# Sequence variants of a minibinder against a phage gp6-like head-tail connector protein

The starting design was a 76-residue minibinder that rested two helices and a loop against a phage gp6-like head-tail connector protein from Azospirillaceae.

Target sequence, possibly one domain of the protein: MLTVITPATTRRLTTVAAIKAELSLVTGADDPFIADLIARASATVERFCNRVFALETVRESVRLTVAADALSLGRWPVVSILSIIEGGKALTSADYETDGGAGFIHRLTGLDRRCDWPVGKVTVEYTAGYVAPGQPGRTLPEDIERATIMLVKAGWFARSRDPMVRTEDVSGVMATTYWVGGFGAGVCLPPDVEGLLFPHRQPSIG

Starting binder sequence: SSIGERIVEAMLMFGGSPIQIWMMYFRFVQKGYLPYLPREILEIFRAMAKIKDPKELAAYMEKHREYLEEWLRSQQ

Predicted complex (target, then binder):
């Protein structure tokens, strides 16, 4: 169970300014359309990766049916742990350590040794994710933004592929297909976009 | 397909990445999914989750790939 406590300012994975620079656009005439393409591309990347990248404060509850040598949090990278409640008892910073780059938390004994998380409920409040492009202190990896920009560009050039207009662009057709196909696990993104995003995917079985 | 089949498919898809395999394993412990795996496959999955070196993980997956794929086919 994951509850957002403090949502991100934006979940967009690139900016209008970055797209305009990529396309060598100097006016604001297309800014609303570009913003819409960014929203669609960002949502597609999130669905493909099964992941929210934006920096948010969340509360996540995990019920363990067996002892576990790590907790895997649903949001990562972890920036800070605000609290951990284990079986109704608040832990201190001496009771755990984070491997926050992939969202793992390890339980510690009083001798600073790793031990298992016990059977039962653990509730974690934490801040995790990336600062979006266009925000101060951006931390979103460049390859995620590049993948997003590539999807926006595909949508931009596919605009001229109106079915009532003769077109010869295989790349534009593929880009349109990927936009529509962004609904499920069978989405066919361009191979180079998939290659950029695959390391960032959160595995899921549904 | 069953939860067990979906886990094996994910093991095959992400089996080259120690971080993604670790994430998979611990999340599926948390969700109570591991009982849907046969013991032999669960032991393979647990072993994969302990391998930190990508080359070692790839070699381990290659050793077990055919078995996992055959098991999937047998579930049809």

Helix 2 of the binder supplied most of the interface. Its Trp22, Met23 and Phe26 gathered around target Phe104, while Gln20, Arg27 and Gln30 formed hydrogen bonds to the target. Helix 1 lay along the target's C-terminal segment, with binder Met13 and Phe14 against target Phe198, and Tyr33 of the binder's loop touched target Ile205.

All structures and binding effects described here were computed, not measured. Each mutant was compared with its parent, the best design up to that point.

## 1. Ala10→Gln and Phe26→Val

With Ala10→Gln and Phe26→Val, the binder was predicted to grip the target better. On helix 1, Ala10 had made no steady contact, whereas Gln10 hydrogen-bonded to the backbone of target Ser204. On helix 2, Val26 kept the phenylalanine's contacts with target Ala70 and Phe104 and exchanged Asp69 for Ser72. Neither mutation could be credited alone, and both were carried forward.

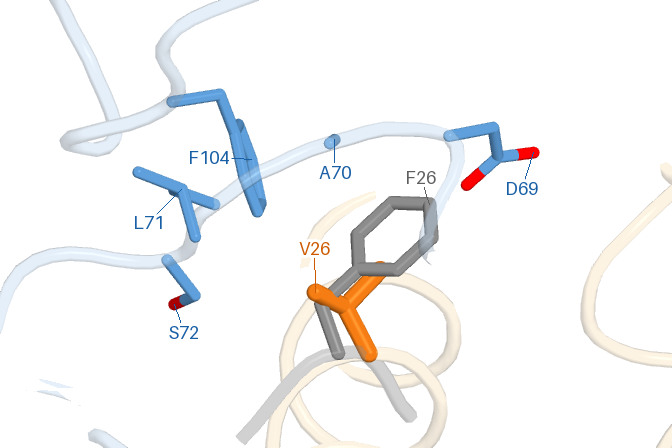
Phe26→Val beside target Asp69, Ala70, Ser72 and Phe104, with the old side chain in gray, the new one in orange and target residues in blue. Throughout, dashed lines are the polar contacts of just the one model drawn; only those that persist from model to model count as bonds in the text.

## 2. Met23→Leu

Met23→Leu amounted to a large predicted setback. From helix 2, the parent's methionine touched target Trp76, Ala102, Phe104, Gln202 and Pro203, of which leucine retained only Phe104 and Pro203. The shorter, branched side chain probably could not reach across this site, despite being similarly hydrophobic.

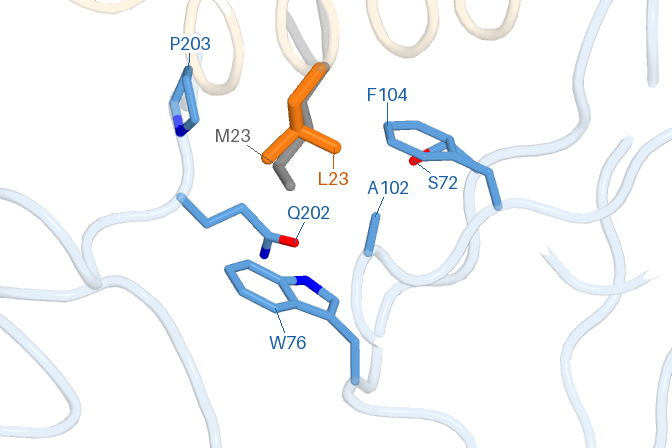
Met23→Leu among target Trp76, Ala102, Phe104, Gln202 and Pro203.

## 3. Gln10→Val and Gln20→Arg

Computed affinity declined steeply with Gln10→Val and Gln20→Arg. In the parent, both glutamines hydrogen-bonded to the target backbone, Gln10 at Ser204 and Gln20, on helix 2, at Phe198 and Arg201. Valine has no polar side chain, and arginine is longer than glutamine and charged, so either could have disturbed these bonds. The mutant could not be placed reliably on the target, and the two effects remained unseparated.

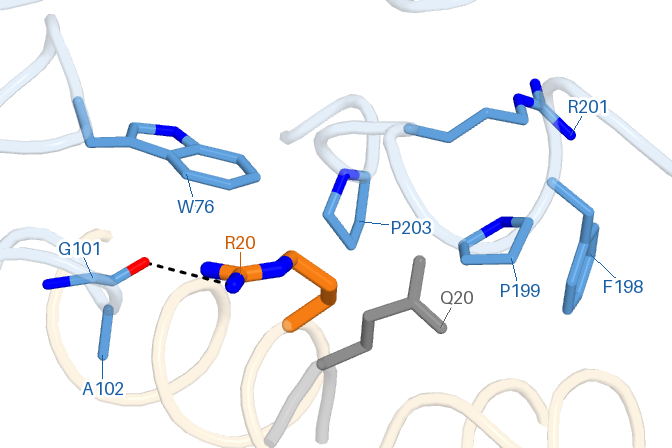
Gln20→Arg near target Phe198, Pro199, Arg201 and Pro203.

## 4. Met23→Arg

Were the binder to take on Met23→Arg, the expected result would be a loss of binding. Arginine still reached target Trp76 and Phe104 and hydrogen-bonded to the backbone of Ala102, but gave up Gln202 and Pro203. Nearby, binder Arg27 lost its existing hydrogen bonds and turned to the backbone of target Ser72. Arginine's length may explain why it fared less badly than leucine, while its charge may have displaced Arg27.

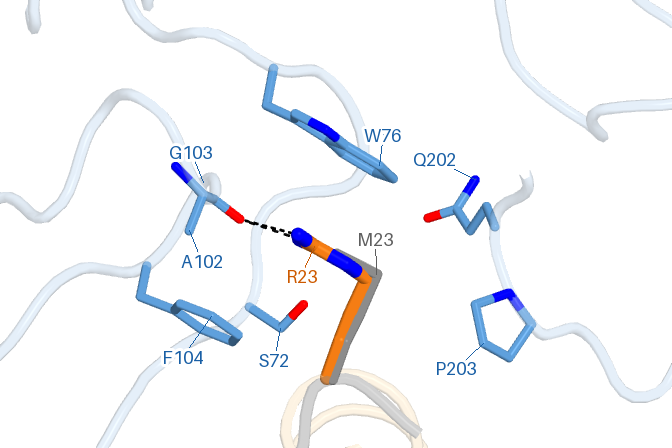
Met23→Arg with target Trp76, Ala102, Phe104, Gln202 and Pro203.

## 5. Arg27→Phe

The binder with Arg27→Phe was predicted to underperform the parent by a wide margin. Arg27, on helix 2, had hydrogen-bonded to target Ser72, Gln202 and the backbone of Leu73, bridging two stretches far apart in sequence. A phenyl ring cannot form these bonds, which plausibly explains why no dependable bound arrangement emerged.

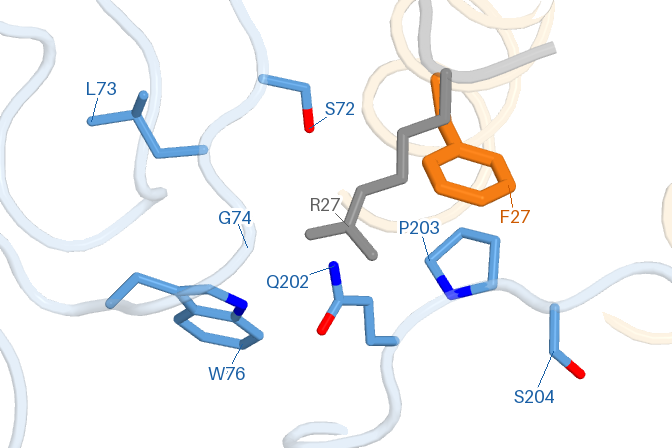
Arg27→Phe facing target Ser72, Leu73 and Gln202.

## 6. Gln30→Met

With Gln30→Met, the modelled grip on the target was far weaker. Further along helix 2, Gln30 had lain against target strand residues Val62 and Leu64 while hydrogen-bonding to the backbone of Ser72. Methionine is similar in size but lacks the amide, suggesting that the bond mattered, although the mutant's position was too uncertain for its contacts to be read.

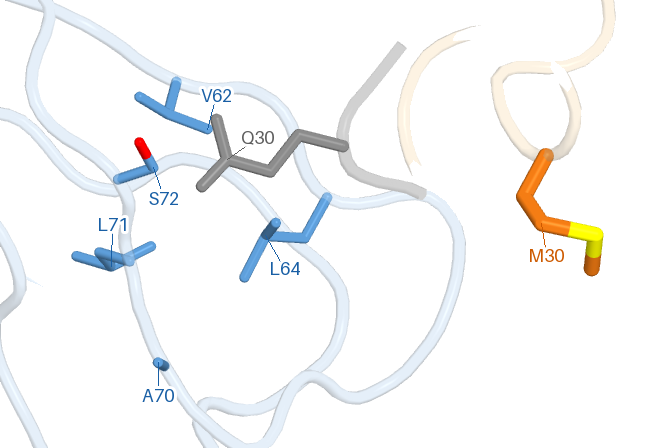
Gln30→Met, superimposed on the parent's pose, with target Val62, Leu64 and Ser72.

## 7. Gln30→Phe

The prediction for Gln30→Phe was a severe setback. An aromatic ring might have suited target Val62 and Leu64, but it offered no replacement for the hydrogen bond to Ser72, and the complex was not modelled with confidence. Together with the methionine mutant, this implied that hydrophobic bulk alone was insufficient here.

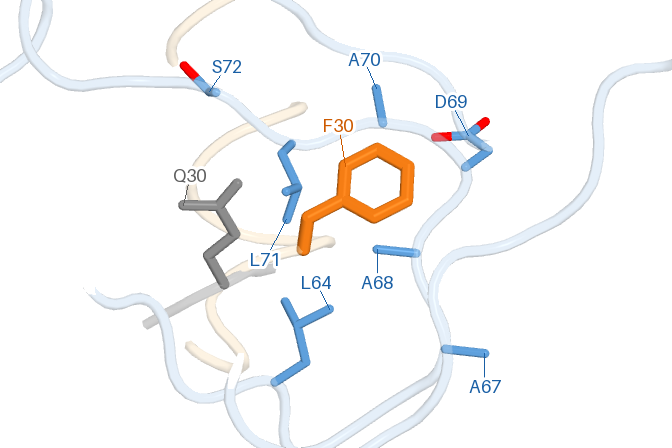
Gln30→Phe, superimposed on the parent's pose, near target Leu64, Ala70 and Ser72.

## 8. Val26→Leu

Predicted affinity improved over the parent with Val26→Leu. Leucine touched the same target residues as valine (Ala70, Ser72 and Phe104), while binder Ile19 and Arg27 lost packing against target Ala102 and Gln202, respectively. The contacts therefore did not explain the gain, though the longer side chain may have filled the space more snugly. This mutant became the parent.

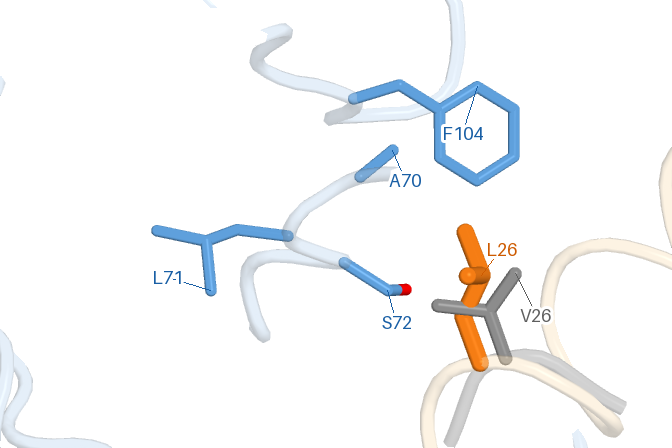
Val26→Leu against target Ala70, Leu71, Ser72 and Phe104.

## 9. Phe28→Ala

Taking on Phe28→Ala was expected to improve binding. The phenylalanine, on helix 2, had rested on target Ile205, which alanine only grazed. On helix 1, binder Arg6 gained hydrogen bonds to the side chain and backbone of target Ser204, and binder Gln10 lost contact with target Pro203. Removing the ring may have let the target's tail settle more comfortably, but the new bonds were not necessarily the cause of the gain. Ala28 was carried forward.

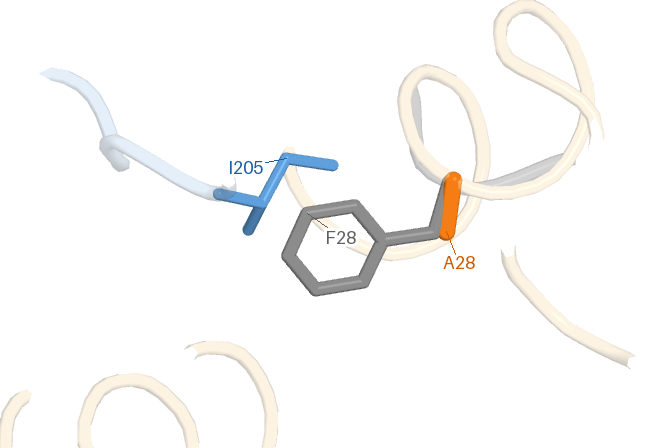
Phe28→Ala beside target Ile205.

## 10. Phe14→Trp

The binder with Phe14→Trp roughly matched the parent in predicted affinity. Either ring, projecting from helix 1, covered target Phe198, Arg201 and Pro203. Binder Gln20 gained contact with target Pro203 but lost its hydrogen bond to the Phe198 backbone. The site apparently accepted a larger aromatic without net benefit, and Phe14 was kept.

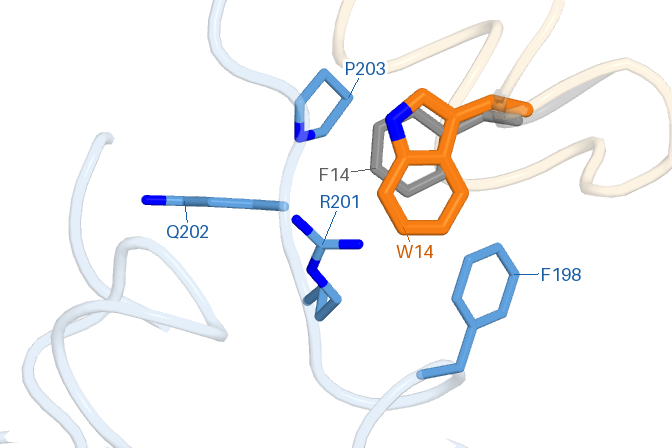
Phe14→Trp over target Phe198, Arg201 and Pro203.

## 11. Arg27→Asn

With Arg27→Asn, the binder was predicted to hold the target less well. Asparagine scarcely reached target Ser72 and reproduced none of arginine's hydrogen bonds. Binder Arg6 also lost its bond to the side chain of target Ser204 and its contact with Ile205. Polarity without length appeared inadequate at position 27.

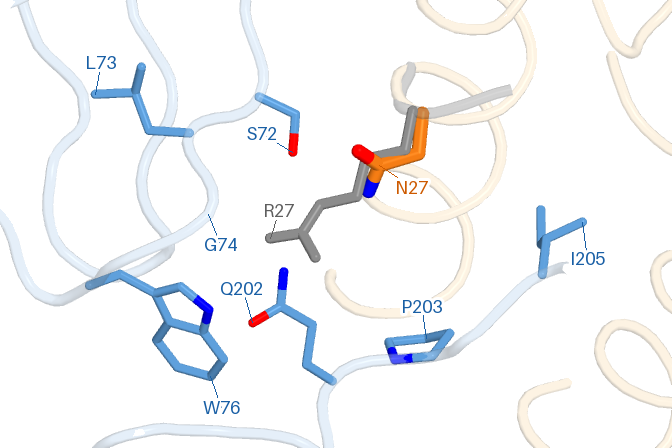
Arg27→Asn opposite target Ser72, Leu73 and Gln202.

## 12. Gln10→Lys and Leu26→Thr

Together, Gln10→Lys and Leu26→Thr were a setback for computed binding. Lys10 lost the hydrogen bond to the backbone of target Ser204, and binder Arg6 lost its bonds to the same residue. Thr26 kept leucine's partners and added target Leu71, but presented a smaller, more polar side chain to Phe104. Either mutation, or both, could have been responsible.

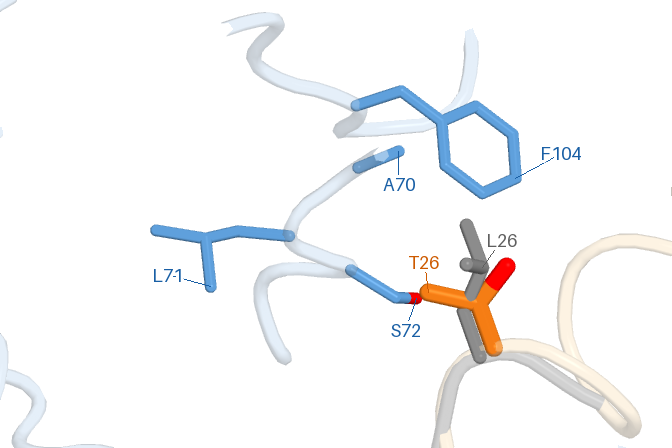
Leu26→Thr next to target Ala70, Leu71, Ser72 and Phe104.

## 13. Arg27→Thr

Modelled affinity fell far below the parent's with Arg27→Thr. No trustworthy binding geometry was obtained. Threonine can form hydrogen bonds, but it was presumably much too short to link target Ser72 and Leu73 with Gln202 as arginine had.

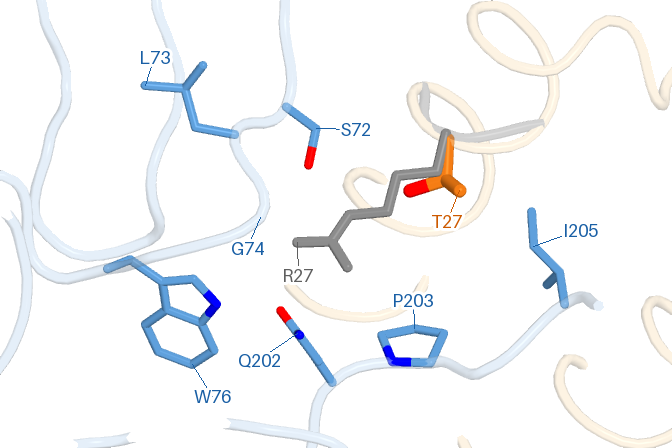
Arg27→Thr, superimposed on the parent's pose, with target Ser72, Leu73 and Gln202.

## 14. Tyr33→Leu

Were the binder to adopt Tyr33→Leu, essentially no change in binding would be expected. Leucine preserved this loop position's contact with target Ile205, which binder Gln10 now also touched. Neither the ring nor the hydroxyl seemed necessary, but with no advantage to leucine, Tyr33 remained.

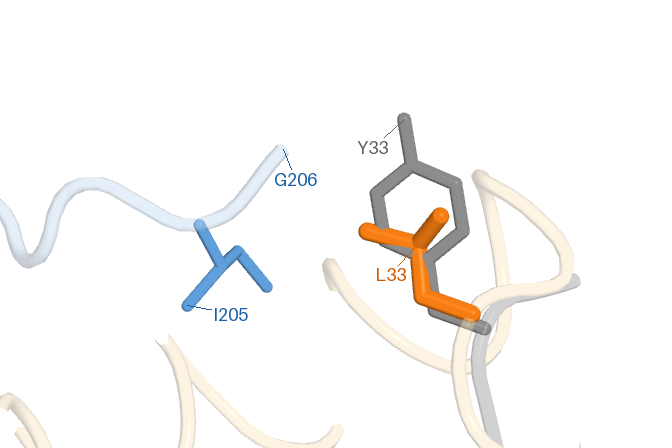
Tyr33→Leu beside target Ile205 and Gly206.

## 15. Arg6→Ile

The binder with Arg6→Ile was computed to bind about as well as the parent. Arg6 had hydrogen-bonded to target Ser204 and lain against Ile205, whereas isoleucine merely brushed Ser204. These interactions apparently contributed little, which also argued against them as the source of the gain from Phe28→Ala. The parent was retained.

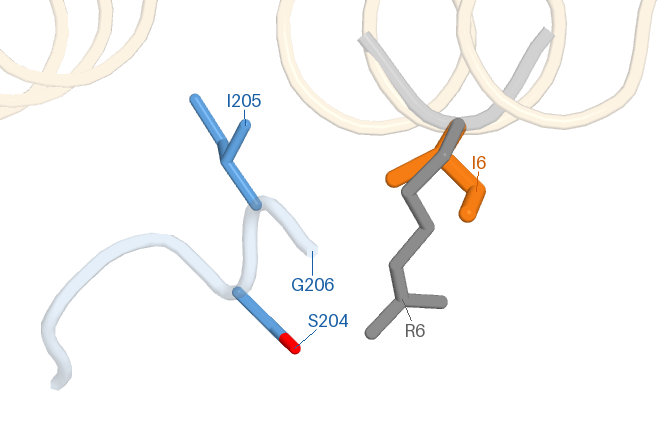
Arg6→Ile near target Ser204, Ile205 and Gly206.

## 16. Arg27→Tyr and Val29→Ala

With Arg27→Tyr and Val29→Ala, the predicted grip was much poorer. These helix 2 mutations removed the bridging arginine and shortened a side chain that had touched target Ala68, leaving the binder's placement unresolved. The other position 27 mutants made the loss of arginine the likelier cause, but Val29→Ala was never examined alone.

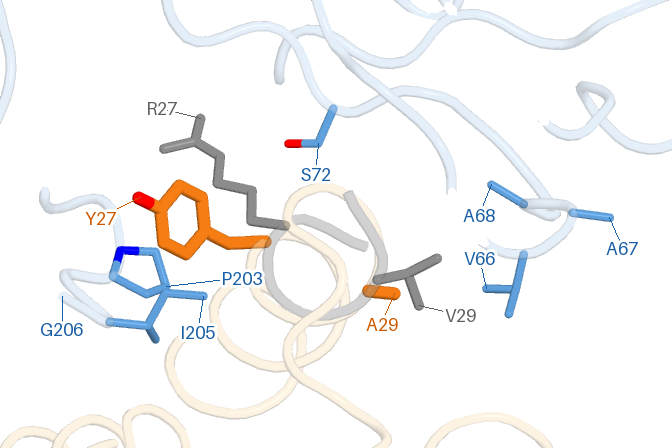
Arg27→Tyr and Val29→Ala, superimposed on the parent's pose, with target Ala68, Ser72, Pro203 and Ile205.

## 17. Gly32→Tyr

Gly32→Tyr was a major setback in the predictions. This loop glycine had made only glancing contact with target Thr65, and the mutant yielded no reliable complex, so contacts offered little explanation. The loop may have required a backbone conformation that favors glycine, or lacked room for a ring.

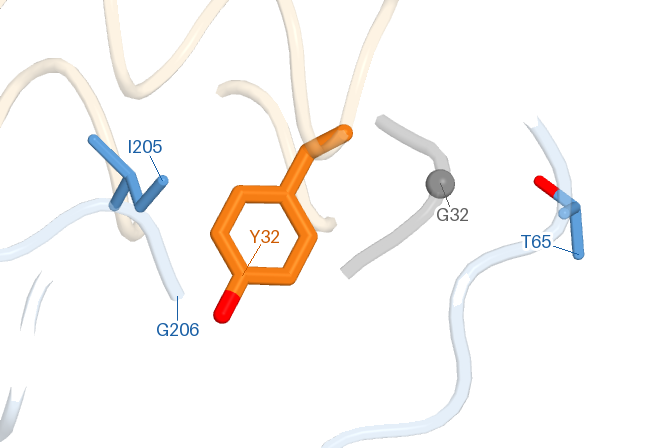
Gly32→Tyr, superimposed on the parent's pose, near target Thr65, Ile205 and Gly206.

## The final design and the target's preferences

The best design was mutant 9, which differed from the start by Ala10→Gln, Phe26→Leu and Phe28→Ala. It was predicted to bind far better than the starting design, and its interface was modelled with confidence.

Final binder sequence: SSIGERIVEQMLMFGGSPIQIWMMYLRAVQKGYLPYLPREILEIFRAMAKIKDPKELAAYMEKHREYLEEWLRSQQ

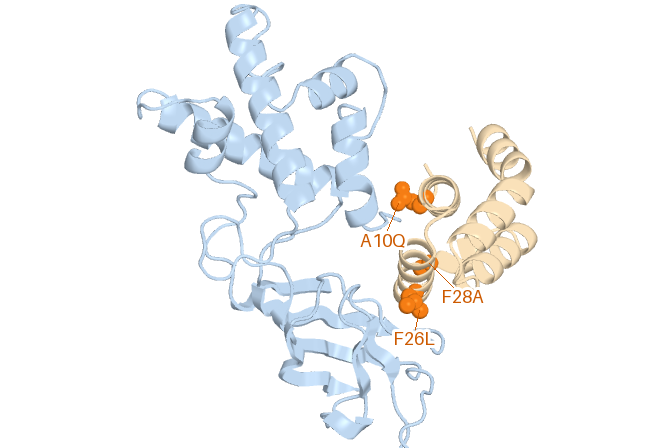
The final complex, with the target in pale blue, the binder in pale orange and the side chains that differ from the start as orange spheres.

The predictions favored an interface carried by binder helix 2. They called for arginine at position 27 to bridge target Ser72, Leu73 and Gln202, and glutamine at 30 to combine packing with a backbone hydrogen bond. Position 23 was best served by the long, uncharged methionine, reaching target Trp76, Phe104 and Pro203. Leucine was preferred to valine at 26, and alanine to phenylalanine at 28. Binder Gln10 and Gln20, both bonded to the target's C-terminal backbone, appeared worth keeping, although neither was varied alone.

The predictions were more permissive elsewhere in the binder, accepting phenylalanine or tryptophan at 14, tyrosine or leucine at 33, and arginine or isoleucine at 6. They disfavored short or aromatic residues at 27, purely hydrophobic ones at 30, leucine or arginine at 23, and a bulky ring in place of Gly32.